# Swaps in a minibinder against a putative restriction endonuclease domain

The target is a putative restriction endonuclease domain-containing protein from Cyanobacteriota.

Target sequence: MVQAPTQTLTLEEFLKLPETKPASEYIDGEIIQKPMPQGKHSKLQGKLVTTINNIVEEQKIALAFPELRCTFGGRSIVPDVVVFAWERIPLDESGDIANVFAAAPDWTIEILSPDQSQTKVTGKILHCLKYGTKLGWLVDPDEKSVLVYPPGQQPELLEQPEDVLPVPDLVKDFRLTVGDLFGWLRII

Starting binder sequence: QKLTEEEAYELYIQFLNARVNGDPDRTFTFDGIDLTAREAAERILEWAEDAGEDELAEYLREYLAQ

Here is the predicted structure of the unmutated complex.
């Protein structure tokens, strides 16, 4: 018996499927579920969004979004935090923020969870950079380090508490050290 | 043996990836048991109906009716 060729779901078909909990991503014909977030991941994710938006939102510079589905370049991903320049935020017909984001963010931030493949998470950042993202962060709460991915350059590992984390030019007033970031996990 | 929510979504992902590959007879192992895509859909549907996941249940009923 001759086995028929394998056929994958299209991106369009994937986007019509019932949602999973936690969310799933579509990458190169495969559906991959994100890990359930845990305490360190959730704390950093929430604090990053709040801290960035406290600087950028009132001046209409940009917005940070947690867990936002972004669909571009044949993939549909859900980065932990994304930042879009104000003028790049899609609007619906009423002028409200649209539900569908079909572009790469200006800044993408991934926070590693236990048992998550660093290679697959890195691949999400590299996909963003390919489609116009200006900066990526890979945050490792266990190692207390950040890999910073500028476009077209080698990534930089920042792991000293006094290291200042690079940010995109559009949010240049945002200043944070590695020590500040991981200090958010300390509540005593 | 009832699926937990975590197990049900894990099985649903495997079902989707098996169905997407275009081989309805392909089996995969879940909890030590080999399942086809249709057998997986039946187990997920039972969980979805019990859990009140109405959109997922309707999707799976449509799949199984074919």
């Amino acid at each position: 018996m001759v086995q028929a060729p394998t056929q994958t779901l299209t991106l369009e078909e994937f986007l019509k499927l019932p949602e999973t909990k936690p969310a799933s991503e579509y990458i190169d014909g495969e559906i991959i579920q994100k890990p359930m977030p845990q305490g360190k991941h959730s704390k950093l994710q929430g604090k990053l969004v709040t801290t960035i938006n406290n600087i950028v939102e009132e001046q209409k510079i940009a917005l940070a979004f947690p867990e936002l589905r972004c669909t571009f370049g044949g993939r549909s991903i859900v980065p932990d935090v994304v930042v879009f320049a104000w003028e790049r935020i899609p609007l619906d017909e009423s002028g409200d923020i649209a539900n569908v984001f079909a572009a790469a963010p200006d800044w993408t931030i991934e926070i590693l969870s236990p048992d998550q493949s660093q290679t697959k998470v890195t691949g999400k950042i590299l996909h963003c950079l390919k489609y116009g993202t200006k900066l990526g962060w890979l945050v490792d709460p266990d190692e207390k380090s950040v890999l910073v991915y500028p476009p077209g350059q080698q990534p930089e590992l920042l792991e000293q508490p006094e290291d200042v984390l690079p940010v995109p030019d559009l949010v240049k007033d945002f200043r944070l050290t590695v020590g500040d970031l991981f200090g958010w996990l300390r509540i005593i | 043996q009832k699926l937990t929510e975590e197990e049900a979504y894990e099985l649903y992902i495997q079902f989707l990836n098996a169905r997407v590959n275009g081989d309805p007879d392909r089996t995969f192992t879940f909890d030590g048991i080999d399942l086809t895509a249709r057998e997986a859909a039946e187990r997920i549907l039972e969980w979805a109906e019990d859990a009140g996941e109405d959109e997922l249940a309707e999707y799976l009923r449509e799949y199984l009716a074919q």

Every structure and every effect on binding described here is computed rather than measured.

## Swaps to Met13, His21, Asn23 and Lys59

This binder mutant has methionine in place of Ile13, histidine in place of Asn21, asparagine in place of Asp23 and lysine in place of Tyr59. On the target, Ile13 touches Ile31 and Gln33, Asn21 meets Thr6, and Tyr59 covers Leu17 and Pro18; Asp23 has no regular partner. True or false: these swaps strengthen binding.

False; predicted binding is far weaker than at the start. The mutant finds no reliable placement, and no single swap can be blamed.

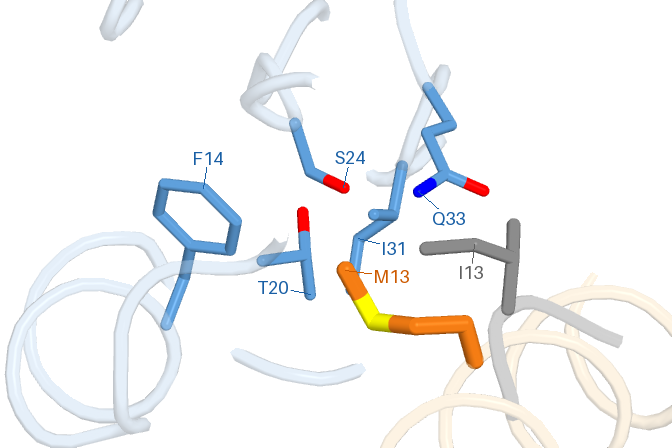
Methionine in place of Ile13 near target Thr20, Ile31 and Gln33, with the old side chain gray, the new one orange and target residues blue. Throughout, dashed lines are the polar contacts of just the one model drawn; the text goes by what most predictions agree on, which may be fewer bonds.

## Valine in place of Asn17

Asn17, in the binder's first helix, hydrogen-bonds to the backbone of target Ile31. Is valine tolerated there without loss of affinity?

No, predicted affinity falls sharply, and the binder's position becomes uncertain. Valine's side chain cannot hydrogen-bond, so the swap probably removes an anchor to the target strand.

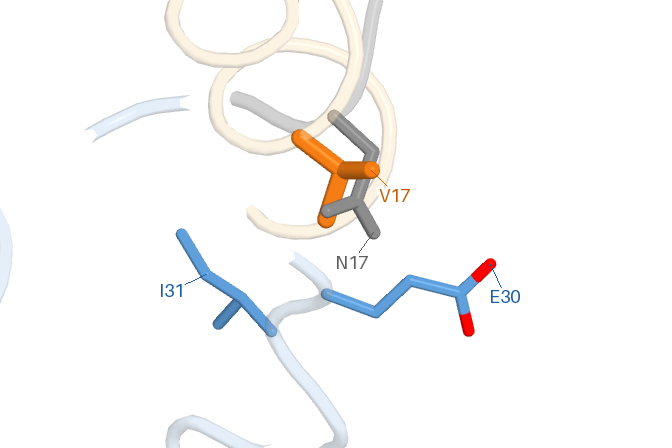
Valine in place of Asn17, overlaid on the earlier design's pose, beside target Glu30 and Ile31.

## Lysine in place of Glu55

Glu55, in the binder's third helix, rests against target Pro18. Should lysine be avoided here?

No, it boosts predicted binding, and this mutant becomes the running best. Lysine rests against the same proline, so the contacts leave the gain unexplained.

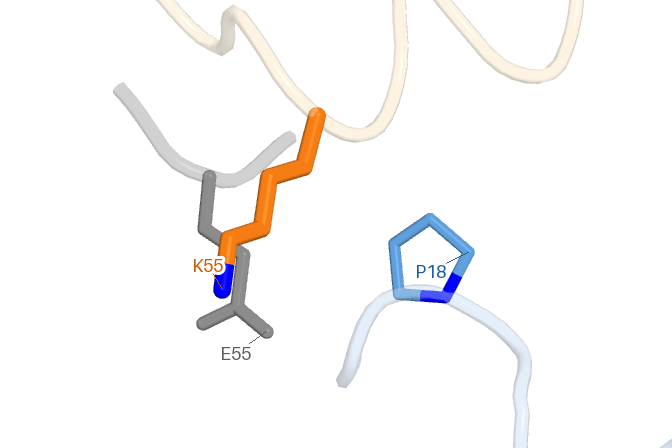
Lysine in place of Glu55, beside target Pro18.

## Swaps to Trp5, Asn9, Met13 and Gln17

The binder's first helix takes tryptophan in place of Glu5, asparagine in place of Tyr9, methionine in place of Ile13 and glutamine in place of Asn17. On the target, Glu5 grazes Lys21, Tyr9 covers Thr20 and Lys21, Ile13 meets Ile31 and Gln33, and Asn17 bonds to Ile31. True or false: this set improves on the running best.

False; modelled binding is much weaker, with no convincing complex. Losing the aromatic ring or lengthening the hydrogen-bonding side chain could contribute, but neither is isolated.

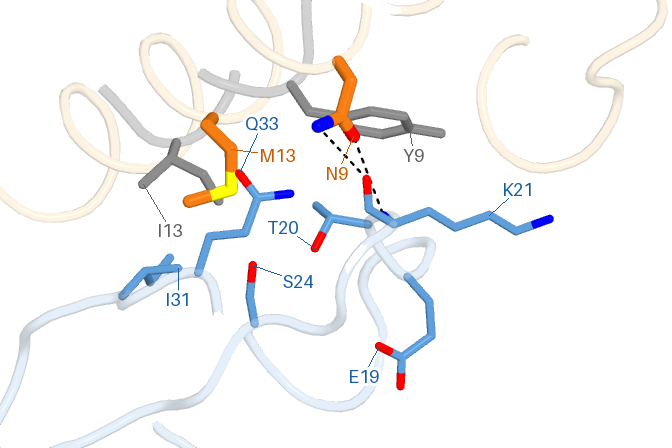
Methionine in place of Ile13 and asparagine in place of Tyr9, near target Thr20, Lys21, Ile31 and Gln33.

## Tyrosine in place of Gln66

Gln66 ends the binder and makes no lasting target contact. Is tyrosine tolerated there?

No, computed affinity drops. The ring reaches target Val2 and Pro5, but binder Tyr59 loses target Pro18, possibly trading a useful contact for poorer ones on the target's tail.

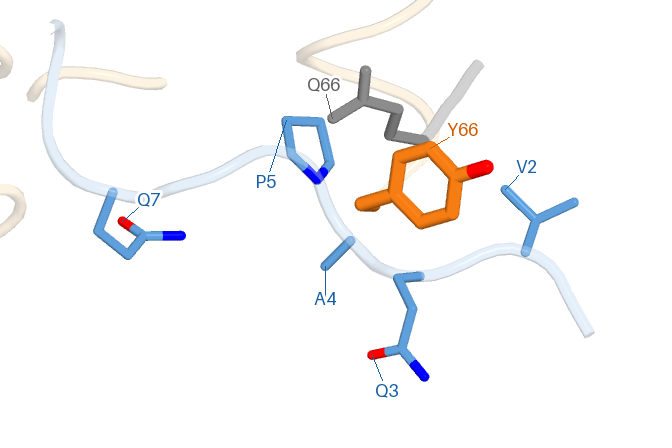
Tyrosine in place of Gln66, near target Val2, Pro5 and Gln7.

## Leucine in place of Ala41

Ala41 sits in the binder's second helix, without a steady target partner. Should leucine be avoided here?

No, predicted binding improves, and leucine joins Lys55 in the running best. It has no target partner either, but binder Arg19 gains packing and a backbone hydrogen bond with target Leu9, plus a salt bridge to target Glu13. The larger side chain may act indirectly, by adjusting how the binder's helices sit.

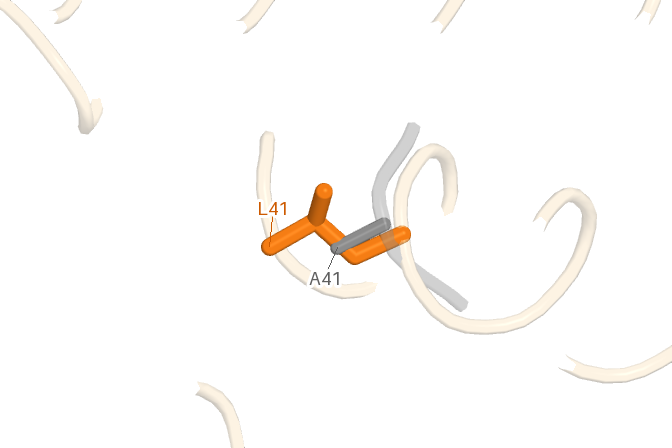
Leucine in place of Ala41, with no target residue close enough to draw.

## Glutamate in place of Arg19

Besides engaging target Leu9 and Glu13, binder Arg19 hydrogen-bonds to the target backbone at Gln7 and Thr8. True or false: glutamate here strengthens binding.

False; binding is predicted to weaken. Glutamate only brushes target Thr8 and Leu9, and binder Ile13 loses target Ile31. A shorter, negative side chain cannot replace arginine's hydrogen-bond donors and probably repels target Glu13.

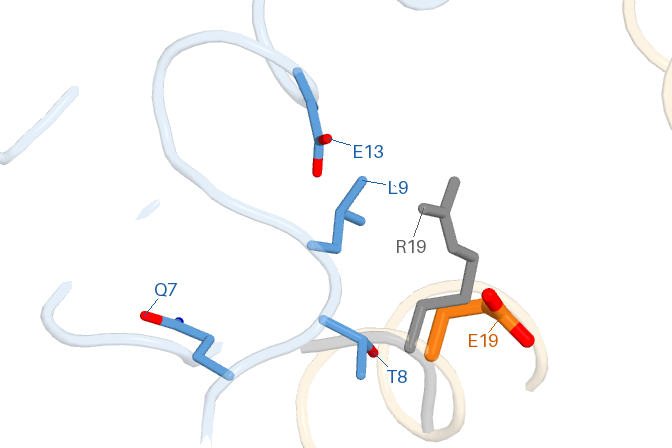
Glutamate in place of Arg19, near target Gln7, Thr8, Leu9 and Glu13.

## Isoleucine in place of Leu16

Binder Leu16 nestles among target Leu9, Leu17 and Ile31. Is its isomer, isoleucine, tolerated?

No, predicted affinity falls a long way. Isoleucine keeps target Leu17 and Ile31 but misses Leu9. Binder Arg19 also loses target Leu9 and Glu13, although binder Ile13 gains target Thr20. Branching nearer the backbone probably fits this hydrophobic patch poorly.

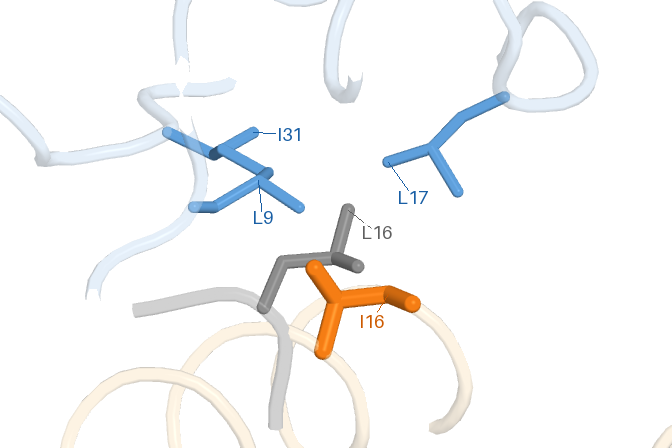
Isoleucine in place of Leu16, among target Leu9, Leu17 and Ile31.

## Leucine in place of Val20

Binder Val20 lies against target Leu9, Gly29 and Ile31. Should leucine be avoided here?

Not necessarily; it is about neutral in the prediction, and the running best keeps valine. Leucine extends to target Tyr26 and Glu30 as well, so there seems to be room, but the wider contact brings no clear gain.

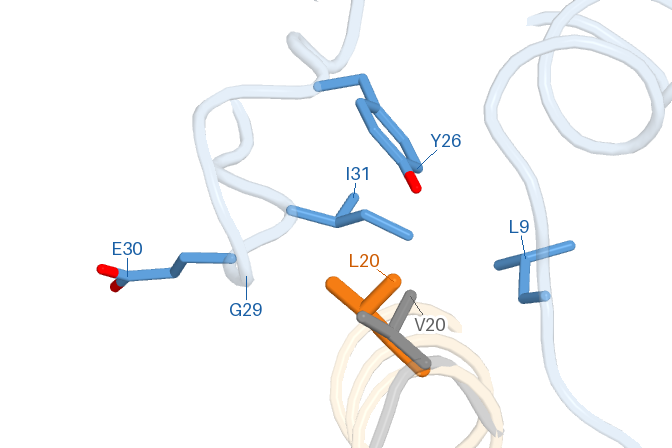
Leucine in place of Val20, against target Leu9, Tyr26, Gly29, Glu30 and Ile31.

## Methionine in place of Pro24

Pro24 lies in a binder loop with no consistent target contact. True or false: methionine here strengthens binding.

False; computed binding is essentially unchanged, and the swap is not kept. Methionine finds no partner either, which may explain the indifference, though binder Leu16 loses target Leu17.

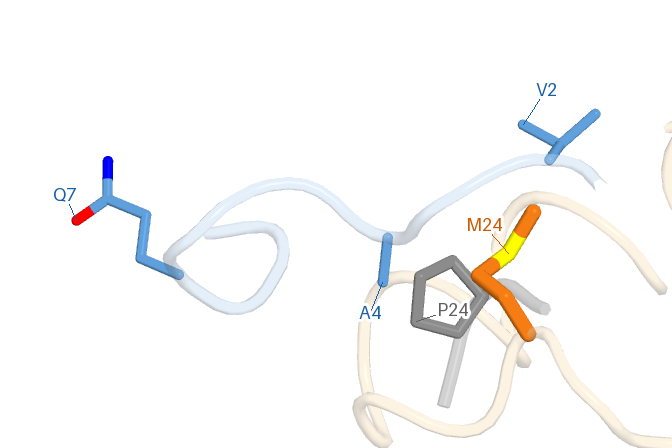
Methionine in place of Pro24, near target Val2, Ala4 and Gln7.

## Swaps to Val13, Leu20, Lys21 and Asp55

This binder mutant has valine in place of Ile13, leucine in place of Val20, lysine in place of Asn21 and aspartate in place of Lys55. On the target, Ile13 touches Ile31 and Gln33, Val20 meets Leu9, Gly29 and Ile31, Asn21 skims Gly29, and Lys55 meets Pro18. Is the combination tolerated?

Yes, and predicted affinity even improves, so all four swaps enter the running best. Val13 keeps only target Gln33, Leu20 adds target Tyr26 and Glu30, and Asp55 stays on target Pro18. Binder Lys21 has no regular partner, and binder Leu16 loses target Ile31. Leu20 alone was about neutral, so the source of the gain is unclear.

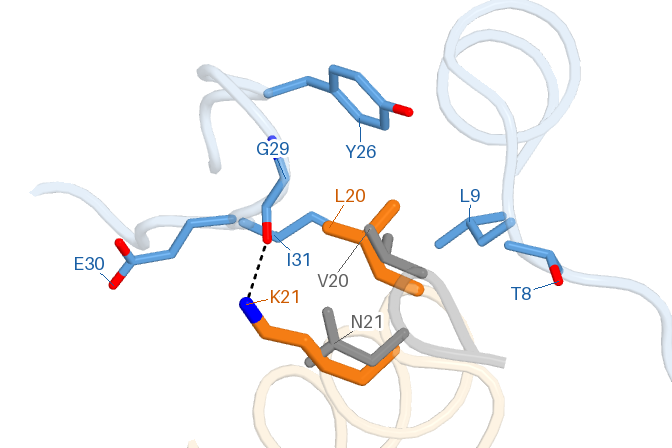
Leucine in place of Val20 and lysine in place of Asn21, near target Leu9, Tyr26, Gly29 and Ile31.

## Swaps to Val9, Ile13, Met20 and Ala22

The binder takes valine in place of Tyr9, isoleucine in place of Val13, methionine in place of Leu20 and alanine in place of Gly22. On the target, Tyr9 covers Thr20 and Lys21, Val13 meets Gln33, Leu20 fills the patch around Tyr26, and Gly22 grazes Thr8. Should this set be avoided?

Yes, predicted binding drops steeply, and no dependable arrangement emerges. Earlier running bests carried Ile13, so suspicion falls more on the other swaps, including another loss of Tyr9.

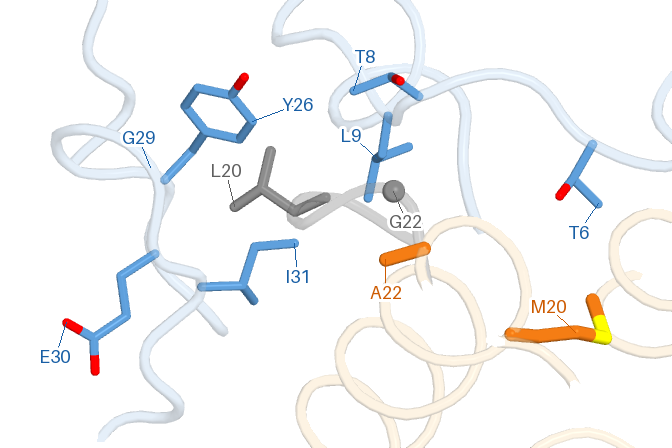
Methionine in place of Leu20 and alanine in place of Gly22, overlaid on the earlier design's pose, near target Thr8, Leu9 and Tyr26.

## Swaps to Thr10, Phe20, Asp53 and Phe66

Here the binder has threonine in place of Glu10, phenylalanine in place of Leu20, aspartate in place of Glu53 and phenylalanine in place of Gln66. Glu10 brushes target Gln33, Leu20 fills the patch around target Tyr26, Glu53 forms a salt bridge with target Lys21, and Gln66 is free. True or false: these swaps strengthen binding.

False; modelled binding weakens. Thr10 still brushes target Gln33, while Asp53 and Phe66 lack partners. Phe20 gains target Thr8 but leaves Tyr26, Glu30 and Ile31. Binder Leu16 and Arg19 lose their packing with target Leu9, though Leu16 regains target Ile31. The ring may be too bulky, and aspartate too short for the bridge.

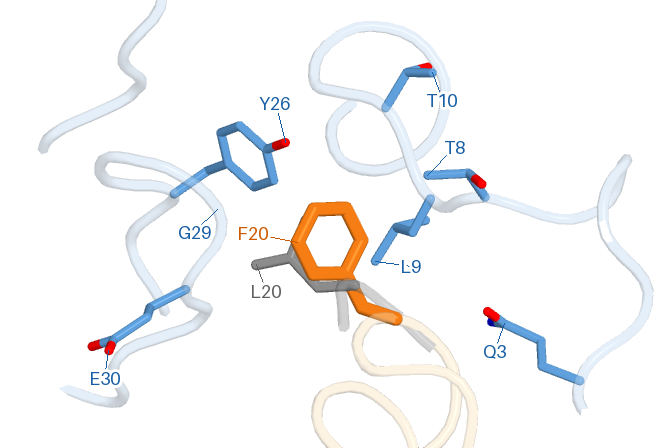
Phenylalanine in place of Leu20, near target Thr8, Leu9, Tyr26 and Gly29.

## Swaps to Ile20, Ala21, Ser53 and Ala66

This binder mutant carries isoleucine in place of Leu20 and serine in place of Glu53, with alanine in place of both Lys21 and Gln66. Leu20 holds the patch around target Tyr26 and Glu53 pairs with target Lys21; the other two have no steady partners. Is this set tolerated?

No, predicted affinity declines. Ile20 misses target Tyr26 and Glu30, Ser53 cannot form the salt bridge, and the alanines find no partners, while binder Leu16 regains target Ile31. The missing bridge is again a plausible but unproven cause.

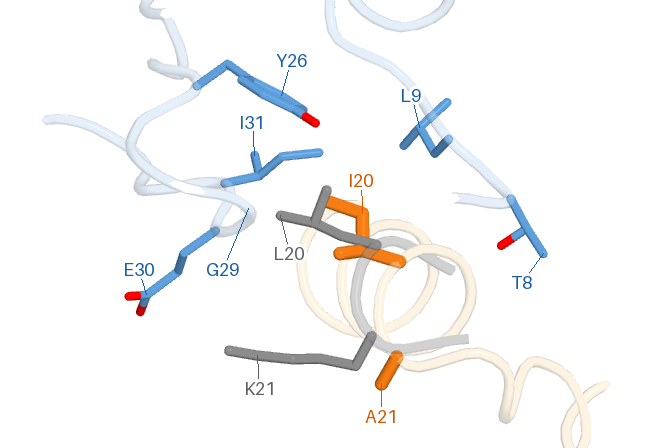
Isoleucine in place of Leu20 and alanine in place of Lys21, near target Leu9, Tyr26, Gly29 and Ile31.

## Serine in place of Glu10

Binder Glu10 only skims target Gln33. Should serine be avoided here?

Not necessarily; the predicted effect is about neutral, and the running best stands. Serine skims the same residue, suggesting that this position contributes little.

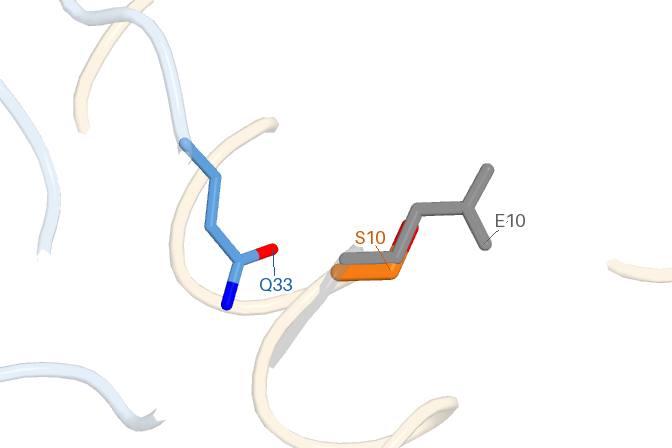
Serine in place of Glu10, beside target Gln33.

## What this target wants

The overall best design carries Val13, Leu20, Lys21, Leu41 and Asp55. It is predicted to bind far better than the start, through a confidently modelled interface.

Final binder sequence: QKLTEEEAYELYVQFLNARLKGDPDRTFTFDGIDLTAREALERILEWAEDAGEDDLAEYLREYLAQ

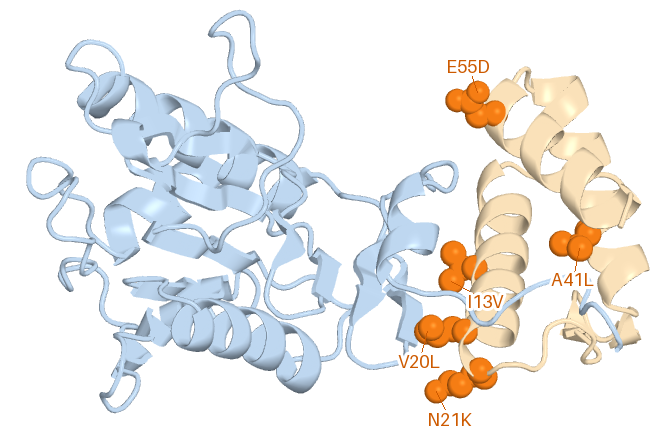
The final complex, with the target pale blue, the binder pale orange and side chains that differ from the start as orange spheres.

The predictions favor a first helix with Leu16 against target Leu9 and Leu17, Asn17 hydrogen-bonded to the backbone of target Ile31, and Arg19 paired with target Glu13. Binder position 20 suits valine or leucine, and position 13 accepts valine or isoleucine beside target Gln33. Binder Tyr9 and Tyr12 lay aromatic rings over target Thr20, although neither is tested alone.

Elsewhere, they favor binder Leu41, apparently for indirect support, and probably Glu53 for its reach to target Lys21. Binder Asp55, Leu56 and Tyr59 cover target Pro18, with no clear charge preference at position 55.

The predictions argue against isoleucine at binder position 16, valine at 17, glutamate at 19 and tyrosine at 66. Replacing Tyr9, shortening Glu53 or putting phenylalanine at 20 also looks risky, though that evidence comes only from combined swaps.